# An antibody Fv against phage protein GP46

The starting design was an antibody Fv modelled against phage protein GP46 from Methyloversatilis. All structures and binding outcomes here came from computation, and none was measured.

Target: MQPRIDPATGQYDGTRIGHLGNAVWLRIMTPLGSWWARPDVGSRLHELQRQKSLPRVASLAEQYARQALADLVSSGRAQSVAATATLNAGRLDLNVTVIDGTGRAWSYPFTQVLH

Starting design: VH: DVQLQESGPSLVKPSQTLSLTCSVTGDIDDRSLLSWIRKFPGNRLEYMGYVASEGILYYNPSLKSRISITRDTSKNQYYLDLNSVTTEDTATYYCANGAFVYWGQGTLVTVSA VL: DIVLTQSPATLSVTPGNSVSLSCRASQSVDKALHWYQQKSHESPRLLIKFTNRLESGIPSRFSGSGSGTDFTLSINSVETEDFGMYFCQQSLQQPMTFGGGTKLEIK

Here is the predicted structure of the unmutated complex.
């Protein structure tokens, strides 16, 4: 059981962690290929920064988020993952929902993923 | 141990709303989701959606305009509403926990004039 | 939606013999493929999760294999209590979907 970390701040919260918040945060926020020890970890979300005016930017963000999290499902650490992106006045916000291996749902917001 | 039981009408007329209750006995984690699944005549299973804590909710897009799944944590009850039913909604309806380890016994709902 | 195709639709077997049931996905589901048994007048029962992880309380004569798009449930030495319907289900992509089922019946 991992120590609990607040997924919004990354801070240890003193309880035993029963969710995948740290793994989700790492995969969403790390640019894919940028981590020399693990170039396979990360997302393509940074590629959308120049494309944030595209009509499909929200659906692309959802796709890239799902791709970044796919190994959590294939490894059996999560039962499923889902990503929902919303575009508000040029801001892209992302919400990741994870159903963990015990059938519990966790929600992880990422505000201003593209600004 | 956790036990689930579906209840509600066995017969619904077309165009009406099908309303079912899943009653849960035992301790259930606030984050545990409750899913609704239905089995049509001919053994086809369809995942309908789930509800969990704090607005965590999913509806199958095939049902999105017609389905509502809600919970009452004080009663340890979960509700399925499916509006504008047709005879094609005739099925056995199940509730299940998020790990799909615990299932209710199922309740047959027939949609008929 | 990811379509799961189970074959055969019906499988007749004499108790004591071994069988294999197939589930094929329309696109890769990695290892997120699960198996259920449903006997007459009962609710589905989870047998195997994540391709090959046996659920607690399920007899070891059940096993699973595969990955990607091609999956198999195997039952070694079928017992009379094993007859019924078997369904595969994927959890990789919403909506979660089920296969059409394989009926295992006595020969």
């Amino acid at each position: 059981m991992q120590p609990r970390i607040d997924p919004a701040t990354g801070q240890y919260d003193g309880t035993r962690i029963g969710h995948l918040g740290n793994a989700v945060w790492l995969r969403i926020m790390t640019p894919l290929g940028s981590w020399w020890a693990r170039p396979d970890v990360g997302s393509r979300l940074h590629e959308l920064q120049r494309q944030k005016s595209l009509p499909r930017v929200a659906s692309l963000a959802e796709q890239y988020a799902r791709q970044a999290l796919a190994d959590l499902v294939s490894s059996g650490r999560a039962q499923s993952v889902a990503a929902t992106a919303t575009l508000n006045a040029g801001r892209l916000d992302l919400n990741v929902t994870v159903i963990d291996g015990t059938g519990r749902a966790w929600s992880y917001p990422f505000t201003q993923v593209l600004h | 141990d956790v036990q689930l039981q579906e209840s509600g009408p066995s017969l619904v007329k077309p165009s009406q709303t099908l309303s079912l209750t899943c009653s849960v006995t035992g301790d259930i984690d606030d984050r545990s989701l409750l899913s609704w699944i239905r089995k049509f005549p001919g053994n086809r299973l369809e995942y309908m959606g789930y509800v969990a804590s704090e607005g965590i909710l999913y509806y199958n897009p095939s049902l999105k305009s017609r389905i509502s799944i809600t919970r009452d944590t004080s009663k340890n009850q979960y509700y399925l509403d499916l509006n504008s039913v047709t005879t094609e909604d005739t099925a056995t309806y199940y509730c299940a926990n998020g790990a799909f380890v615990y299932w209710g016994q199922g309740t047959l709902v027939t949609v008929s004039a | 939606d990811i379509v799961l195709t189970q074959s055969p639709a019906t499988l007749s077997v004499t108790p004591g013999n071994s069988v294999s049931l197939s589930c094929r996905a329309s696109q890769s589901v990695d290892k997120a493929l699960h198996w259920y048994q449903q006997k007459s007048h009962e609710s589905p029962r989870l047998l195997i999760k994540f391709t090959n992880r046996l659920e607690s309380g399920i007899p070891s004569r059940f096993s699973g294999s595969g990955s990607g798009t091609d999956f198999t449930l195997s039952i070694n030495s079928v017992e009379t209590e094993d007859f019924g319907m078997y369904f595969c289900q994927q959890s990789l992509q919403q909506p979660m979907t089920f296969g059409g089922g394989t009926k295992l019946e006595i020969k």

Numbering is sequential along each chain. Binder residues are marked HC (heavy chain) or LC (light chain), and unmarked residues belong to the target.

The HC lay along the target strand carrying Arg104, Ala105 and Trp106, and also covered Ile99. The LC rested on a helix at Val73, Ser74 and Ser75 and reached Gln79 in the following strand. Each mutant was compared with the reference, the best design up to that point.

## The Arg104 strand and the centre

The first mutant swapped HC aspartate 29 to tryptophan and HC arginine 31 to tyrosine. HC Asp29 had formed a salt bridge with Arg104, while HC Arg31 lay against Arg104 and Trp106 and paired its backbone with Ala105. Once these swaps were made, the predicted interaction was severely undermined. No reliable pose emerged, perhaps because bulky rings had displaced a charge pair.

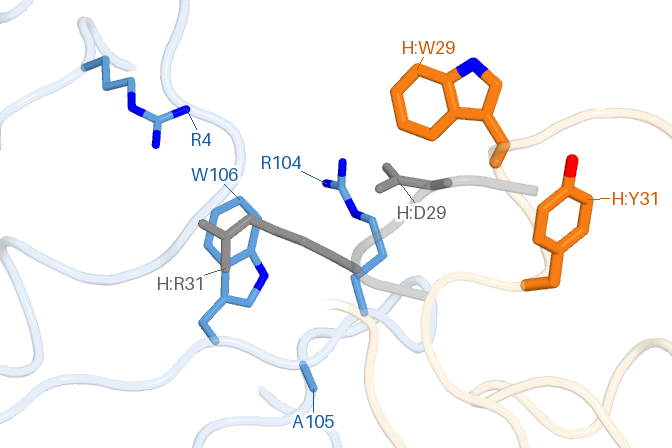
HC Trp29 and Tyr31 laid onto the earlier pose near Arg104 and Trp106, with old side chains gray, new ones orange and target residues blue. Dashes in these pictures mark polar contacts in a single prediction; the text follows the consensus of the predictions, so the two can differ.

Next came HC glycine 98 to leucine, LC alanine 32 to serine and LC methionine 96 to tyrosine. The glycine's backbone had hydrogen-bonded to Gln79, the alanine grazed Val73, and the methionine grazed Gln79, Ser80 and Ile99. Together they made for a much worse predicted binder, with no dependable placement. The centre may have lacked room for larger side chains.

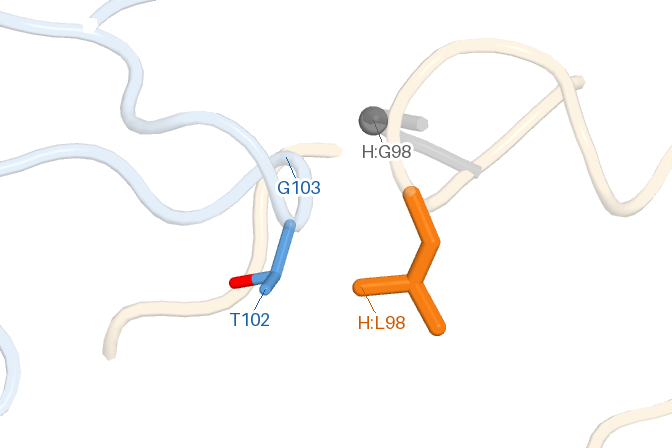
HC Leu98 laid onto the earlier pose beside Thr102 and Gly103.

## The helix and its flanks

The third mutant took HC serine 32 to phenylalanine, LC aspartate 30 to arginine and LC leucine 92 to methionine. These residues had respectively brushed Gly103 and Arg104, pressed on Ser74, and pressed on Val73. The predicted verdict was improved binding, and this became the reference. LC Met92 now reached Ala70 as well, and LC Arg30 stayed on Ser74. HC Phe32 made no lasting contact, and HC Leu33 lost a backbone bond to Gly103. Removing a negative charge near Asp71 may have helped, but no swap was tested alone.

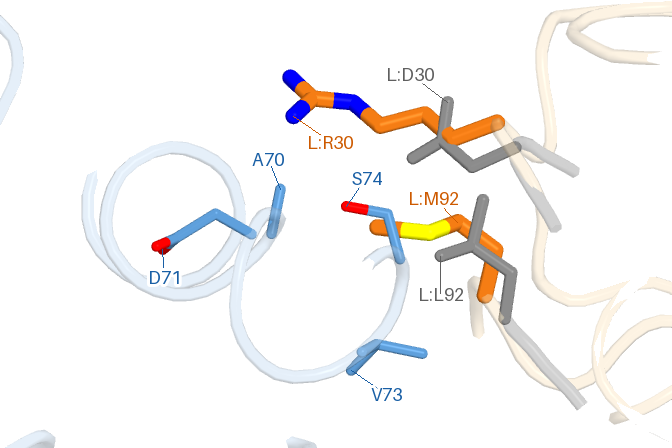
LC Arg30 and Met92 beside Ala70, Asp71, Val73 and Ser74.

HC phenylalanine 32 to tyrosine was then combined with LC arginine 30 to lysine and LC glutamine 94 to methionine. The phenylalanine had no regular partner, the arginine lay on Ser74, and the glutamine skimmed Ser80 and Ala82. Under this mutant, interaction was predicted to be strongly disfavoured, and the pose became uncertain. The contacts did not explain so large a loss.

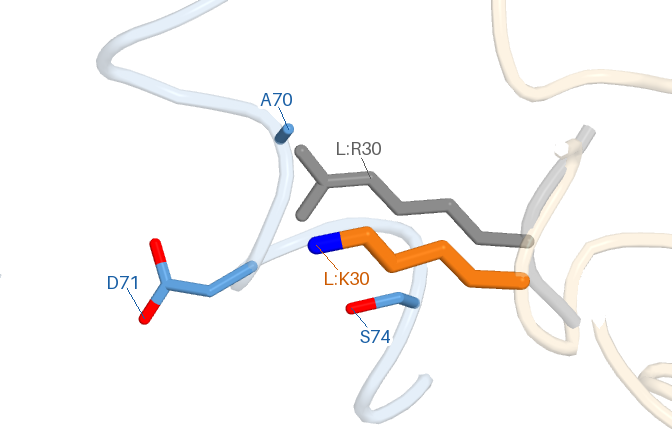
LC Lys30 near Ala70, Asp71 and Ser74.

## Across the target's strands

The fifth mutant carried HC arginine 31 to leucine, HC alanine 52 to threonine and LC serine 91 to glycine. The arginine had covered Arg104 and Trp106 despite the like charge nearby, the alanine grazed Ala105, and the serine hydrogen-bonded to the Gln79 backbone. With these swaps, the modelled interaction was undermined. HC Leu31 kept the packing and backbone pairing, HC Thr52 met Ala105, and HC Asp30 gained a salt bridge to Arg16. Losing the LC Ser91 bond, along with HC Ile56 packing on Ser107, may have outweighed those gains.

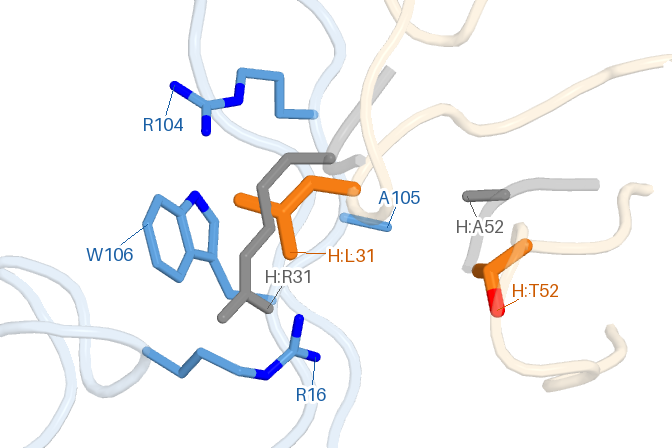
HC Leu31 and Thr52 with Arg16, Arg104, Ala105 and Trp106.

HC asparagine 97 to histidine and LC phenylalanine 50 to tyrosine followed. The asparagine had just reached Thr102, and the phenylalanine lay on Gly76. The pair made for a far worse predicted binder that could not be placed reliably. Either the added hydroxyl or the histidine ring might have crowded a close fit.

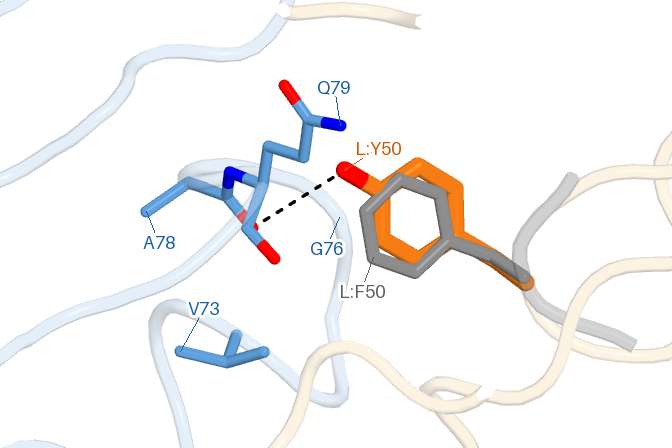
LC Tyr50 near Val73, Gly76, Ala78 and Gln79.

The seventh mutant changed HC alanine 52 to glutamine and LC glutamine 94 to valine, where the old residues had lightly touched Ala105 and the Ser80 and Ala82 pair, respectively. The computed verdict was reduced binding. Yet HC Gln52 packed against Ala105 and hydrogen-bonded to its backbone, and LC Val94 met Ala82. The added contacts left the loss unexplained, although both enlargements of HC Ala52 had now accompanied a decline.

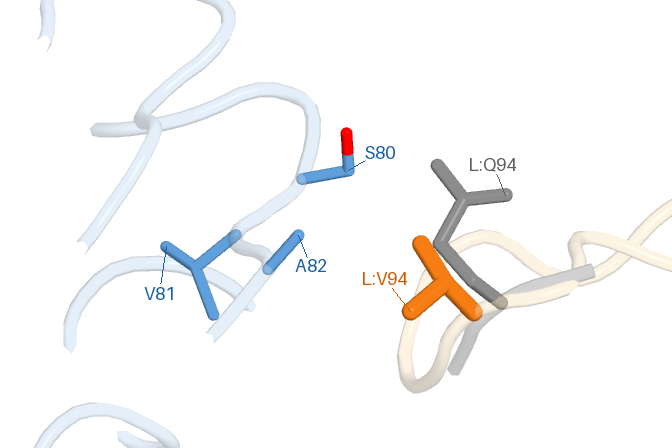
LC Val94 beside Ser80, Val81 and Ala82.

LC lysine 31 to glycine, at a residue skimming Ser74, came with another try of LC glutamine 94 to methionine. Under this mutant, interaction was predicted to be favoured, and both swaps entered the reference. LC Gly31 had no persistent contact, while LC Met94 settled on Ala82, plausibly a good match for that small nonpolar side chain. The fourth mutant's decline therefore probably involved its other swaps.

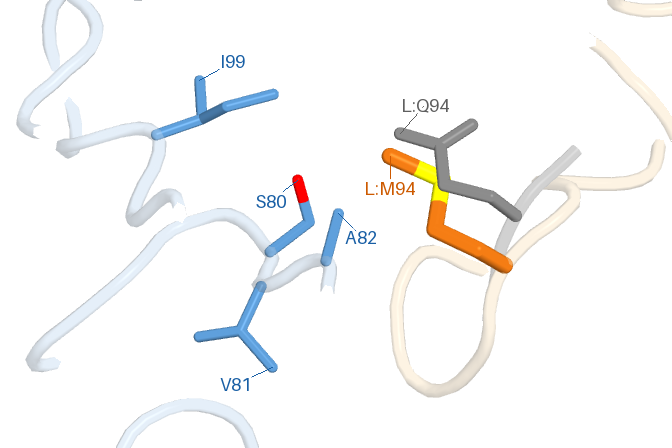
LC Met94 with Ser80, Val81, Ala82 and Ile99.

## The centre and its surroundings

The ninth mutant combined HC aspartate 29 to proline, HC tyrosine 50 to histidine and HC glycine 98 to aspartate. The aspartate had paired with Arg104, the tyrosine covered Ile99, and the glycine sat lightly against Gln79, Ile99 and Gly103. Once these were swapped, the predicted interaction was badly undermined, leaving no trustworthy pose. Removing the salt bridge and forcing a charge into the centre were both plausible causes.

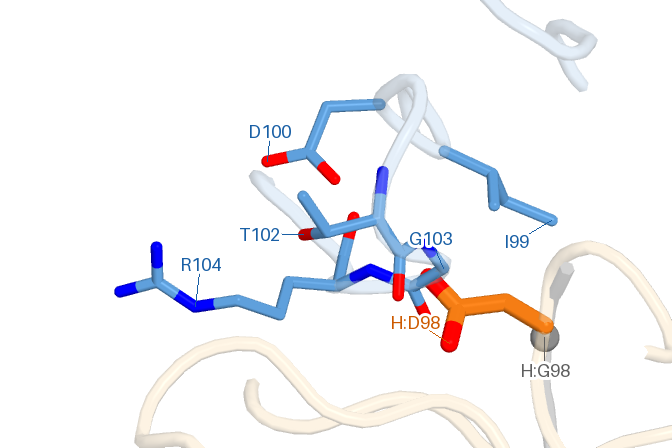
HC Asp98 laid onto the earlier pose near Ile99, Asp100, Thr102 and Gly103.

Then came HC valine 101 to lysine, LC glutamate 55 to glutamine and LC methionine 96 to leucine. Only the methionine had touched the target, faintly, at Ser80. These made for a better predicted binder and were carried forward. LC Leu96 still only grazed Ser80 and the others stayed clear, so contacts did not explain the gain. Altered charge or loop support may have contributed.

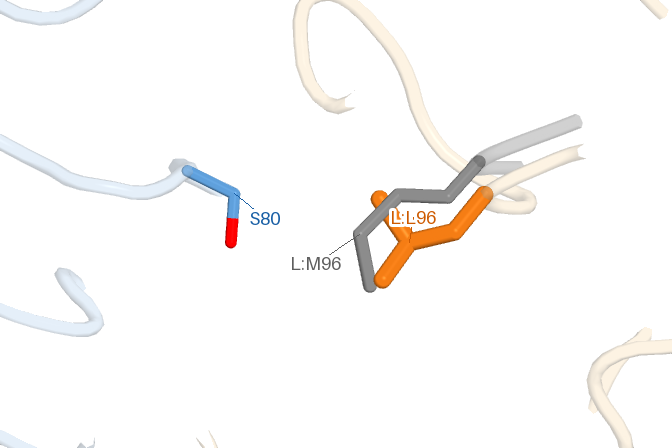
LC Leu96 beside Ser80.

The eleventh mutant took HC aspartate 29 to glutamine, HC arginine 31 to threonine and LC leucine 96 to threonine. Their old partners were Arg104, the Arg104 to Trp106 stretch, and Ser80, respectively. The predicted verdict was sharply reduced binding. HC Gln29 and HC Thr31 both hydrogen-bonded to Arg104, and the backbone pairing survived. However, the salt bridge and the arginine's extra bond to the Ala105 backbone were gone, and LC Thr96 lost touch. Neutral hydrogen bonds may have been poor substitutes for the charge.

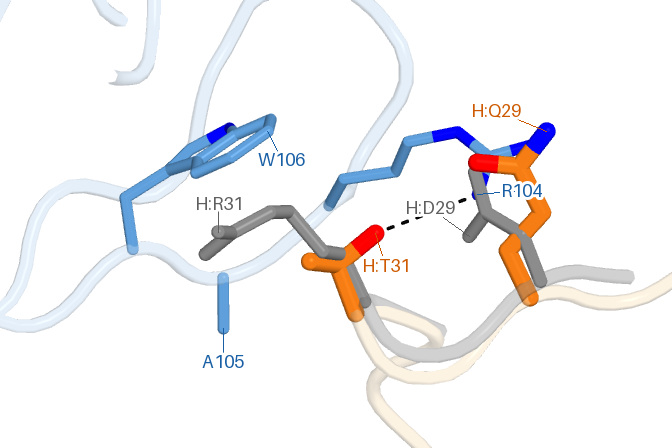
HC Gln29 and Thr31 with Arg104, Ala105 and Trp106.

## The helix and the HC rim

LC arginine 30 to tyrosine, LC methionine 92 to leucine and LC leucine 96 to methionine came next. The arginine had rested on Ser74, the methionine on Ala70 and Val73, and the leucine lightly on Ser80. Under this mutant, modelled interaction was disfavoured. LC Tyr30 and LC Met96 kept the same partners, while LC Leu92 gave up Ala70. That was the visible change, though the lost positive charge could have mattered more.

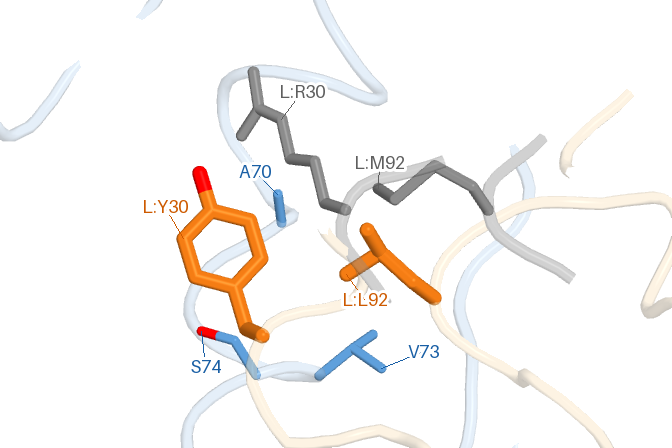
LC Tyr30 and Leu92 beside Ala70, Val73 and Ser74.

The thirteenth mutant swapped HC aspartate 29 to glutamate, HC tyrosine 50 to phenylalanine and HC isoleucine 56 to valine. The first two had engaged Arg104 and Ile99, and the third skimmed Thr97, Ala105 and Ser107. With these swaps, the predicted interaction was roughly preserved, and the reference stood. HC Glu29 lay on Arg104 without a salt bridge, HC Phe50 shifted to Ala82 and Thr97, and HC Val56 remained peripheral. LC Arg53 lost its bond to Ser75, while Gln79 gained contacts with HC Gly98 and LC Phe50. Gains and losses seemingly balanced.

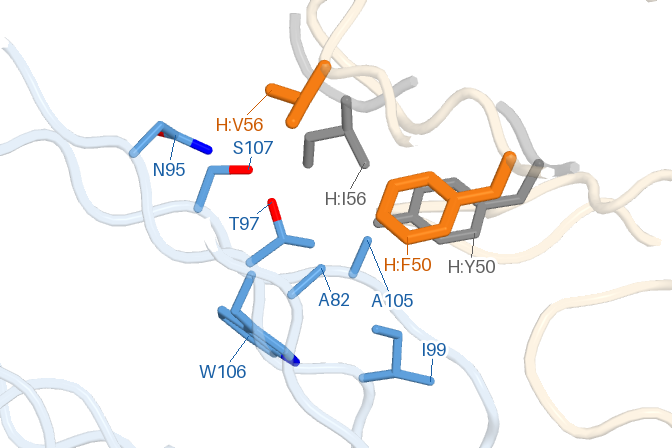
HC Phe50 and Val56 near Ala82, Thr97, Ile99 and Ser107.

HC leucine 57 to isoleucine and LC threonine 51 to alanine altered residues with no regular target contact. They made for an essentially unchanged predicted binder and were not kept. HC Ile57 brushed Thr84, and the LC Arg53 bond to Ser75 again disappeared, suggesting that it was dispensable.

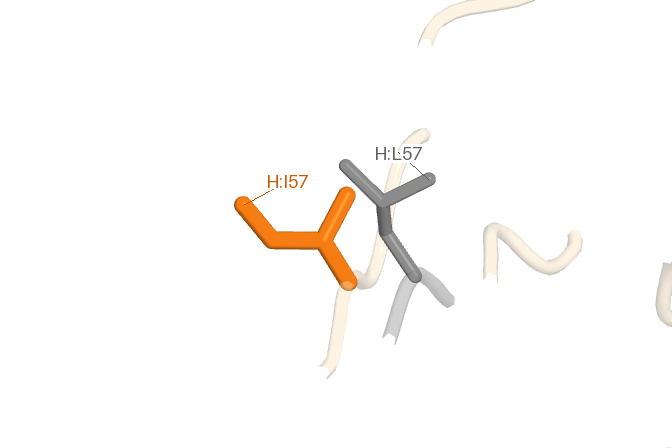
HC Ile57, with no target residue close enough to draw.

HC aspartate 30 to glutamate and HC glycine 55 to arginine also changed residues lying clear of the target. The computed verdict was about the same binding, so the reference stayed. Neither new side chain found a partner, which probably explained the tolerance.

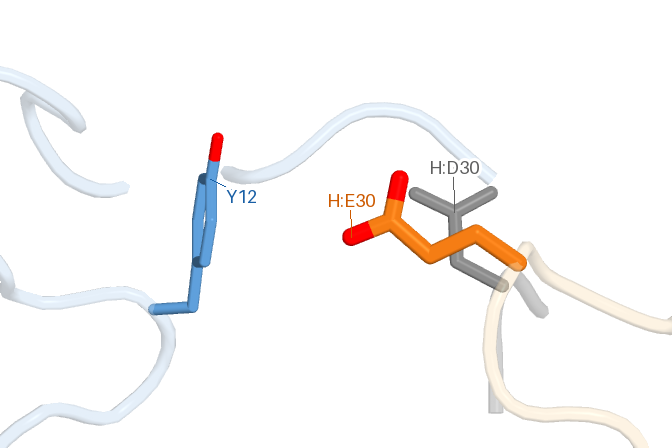
HC Glu30 near Tyr12.

## The second loops of both chains

The sixteenth mutant carried HC isoleucine 56 to aspartate, LC lysine 49 to leucine and LC phenylalanine 50 to lysine. The isoleucine had skimmed Thr97, Ala105 and Ser107, the framework lysine hydrogen-bonded to Gln79 and the Gly101 backbone, and the phenylalanine covered Gly76. Under these swaps, interaction was predicted to be heavily disfavoured, with no settled pose. Leucine cannot make those side-chain bonds, and trading nonpolar groups for charges probably added to the cost.

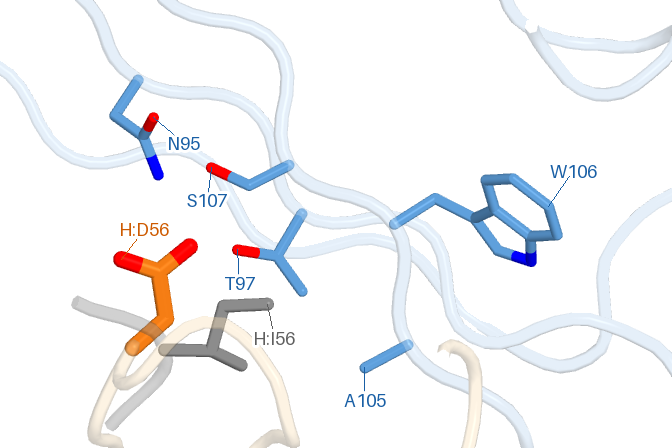
HC Asp56 near Thr97, Ala105, Trp106 and Ser107.

HC isoleucine 56 to tryptophan then joined HC glycine 98 to glutamate and LC arginine 53 to threonine. The first two had made light contacts at the rim and centre, and the arginine bonded to the Ser75 backbone. Once these were swapped, the predicted interaction was greatly undermined and the pose unresolved. Every replacement of HC Gly98 had accompanied such a loss, suggesting too little space there, though none was tested alone.

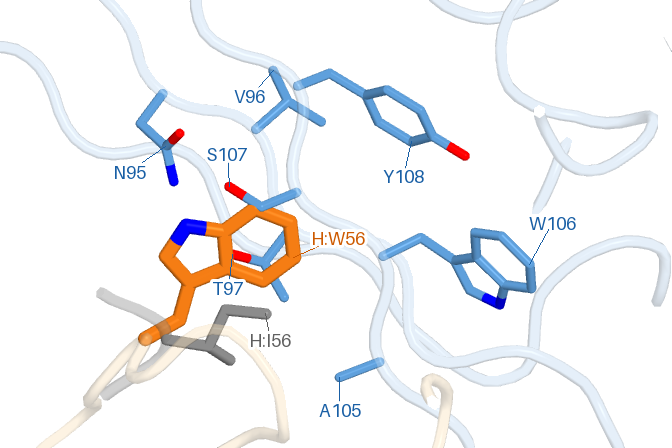
HC Trp56 near Thr97, Ala105, Trp106 and Ser107.

Another mutant paired LC threonine 51 to alanine, away from the target, with LC methionine 92 to leucine, on Ala70 and Val73. This made for a practically unchanged predicted binder, and the reference stood. LC Leu92 kept only Val73. The Ala70 contact thus seemed optional, pointing to the other swaps in the twelfth mutant's decline.

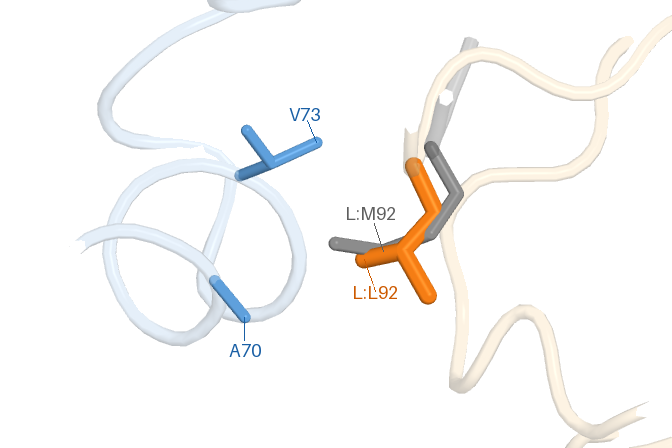
LC Leu92 beside Ala70 and Val73.

## What the target asks of a binder

The best design was the tenth mutant, which also held the swaps of the third and eighth. It was predicted to bind far better than the start, with a confidently modelled interface.

Final design: VH: DVQLQESGPSLVKPSQTLSLTCSVTGDIDDRFLLSWIRKFPGNRLEYMGYVASEGILYYNPSLKSRISITRDTSKNQYYLDLNSVTTEDTATYYCANGAFKYWGQGTLVTVSA VL: DIVLTQSPATLSVTPGNSVSLSCRASQSVRGALHWYQQKSHESPRLLIKFTNRLQSGIPSRFSGSGSGTDFTLSINSVETEDFGMYFCQQSMQMPLTFGGGTKLEIK

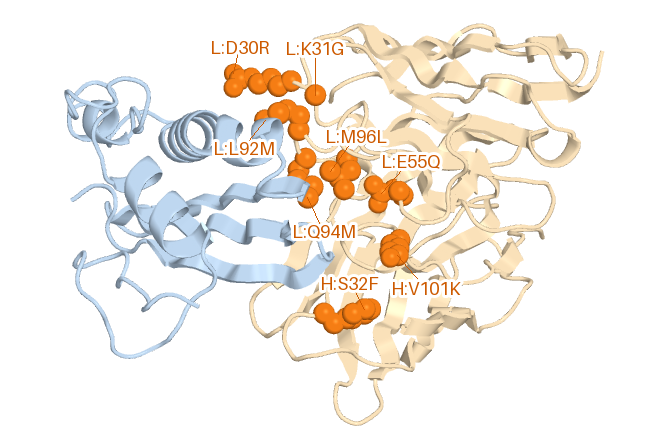
The final complex, with the target pale blue, the binder pale orange and side chains differing from the start as orange spheres.

On the HC, the predictions favoured an acid at 29 facing Arg104, and arginine at 31 lying over Trp106 and bonded to the Ala105 backbone. Ile99 was covered by HC Leu33 and HC Tyr50, with phenylalanine tolerated at HC 50. Small residues were preferred at HC 52 and especially HC 98.

On the LC, they favoured keeping the hydrogen bonds from LC His34, LC Lys49 and LC Ser91 to Gln79. LC Phe50 suited Gly76, LC Arg30 suited Ser74, methionine or leucine at LC 92 suited Val73, and LC Met94 suited Ala82.

Because swaps came in groups, the warnings are inferences. The predictions argued against neutralising HC 29, adding any bulk at HC 98, putting an acid or a large ring at HC 56, and stripping polar partners from Gln79.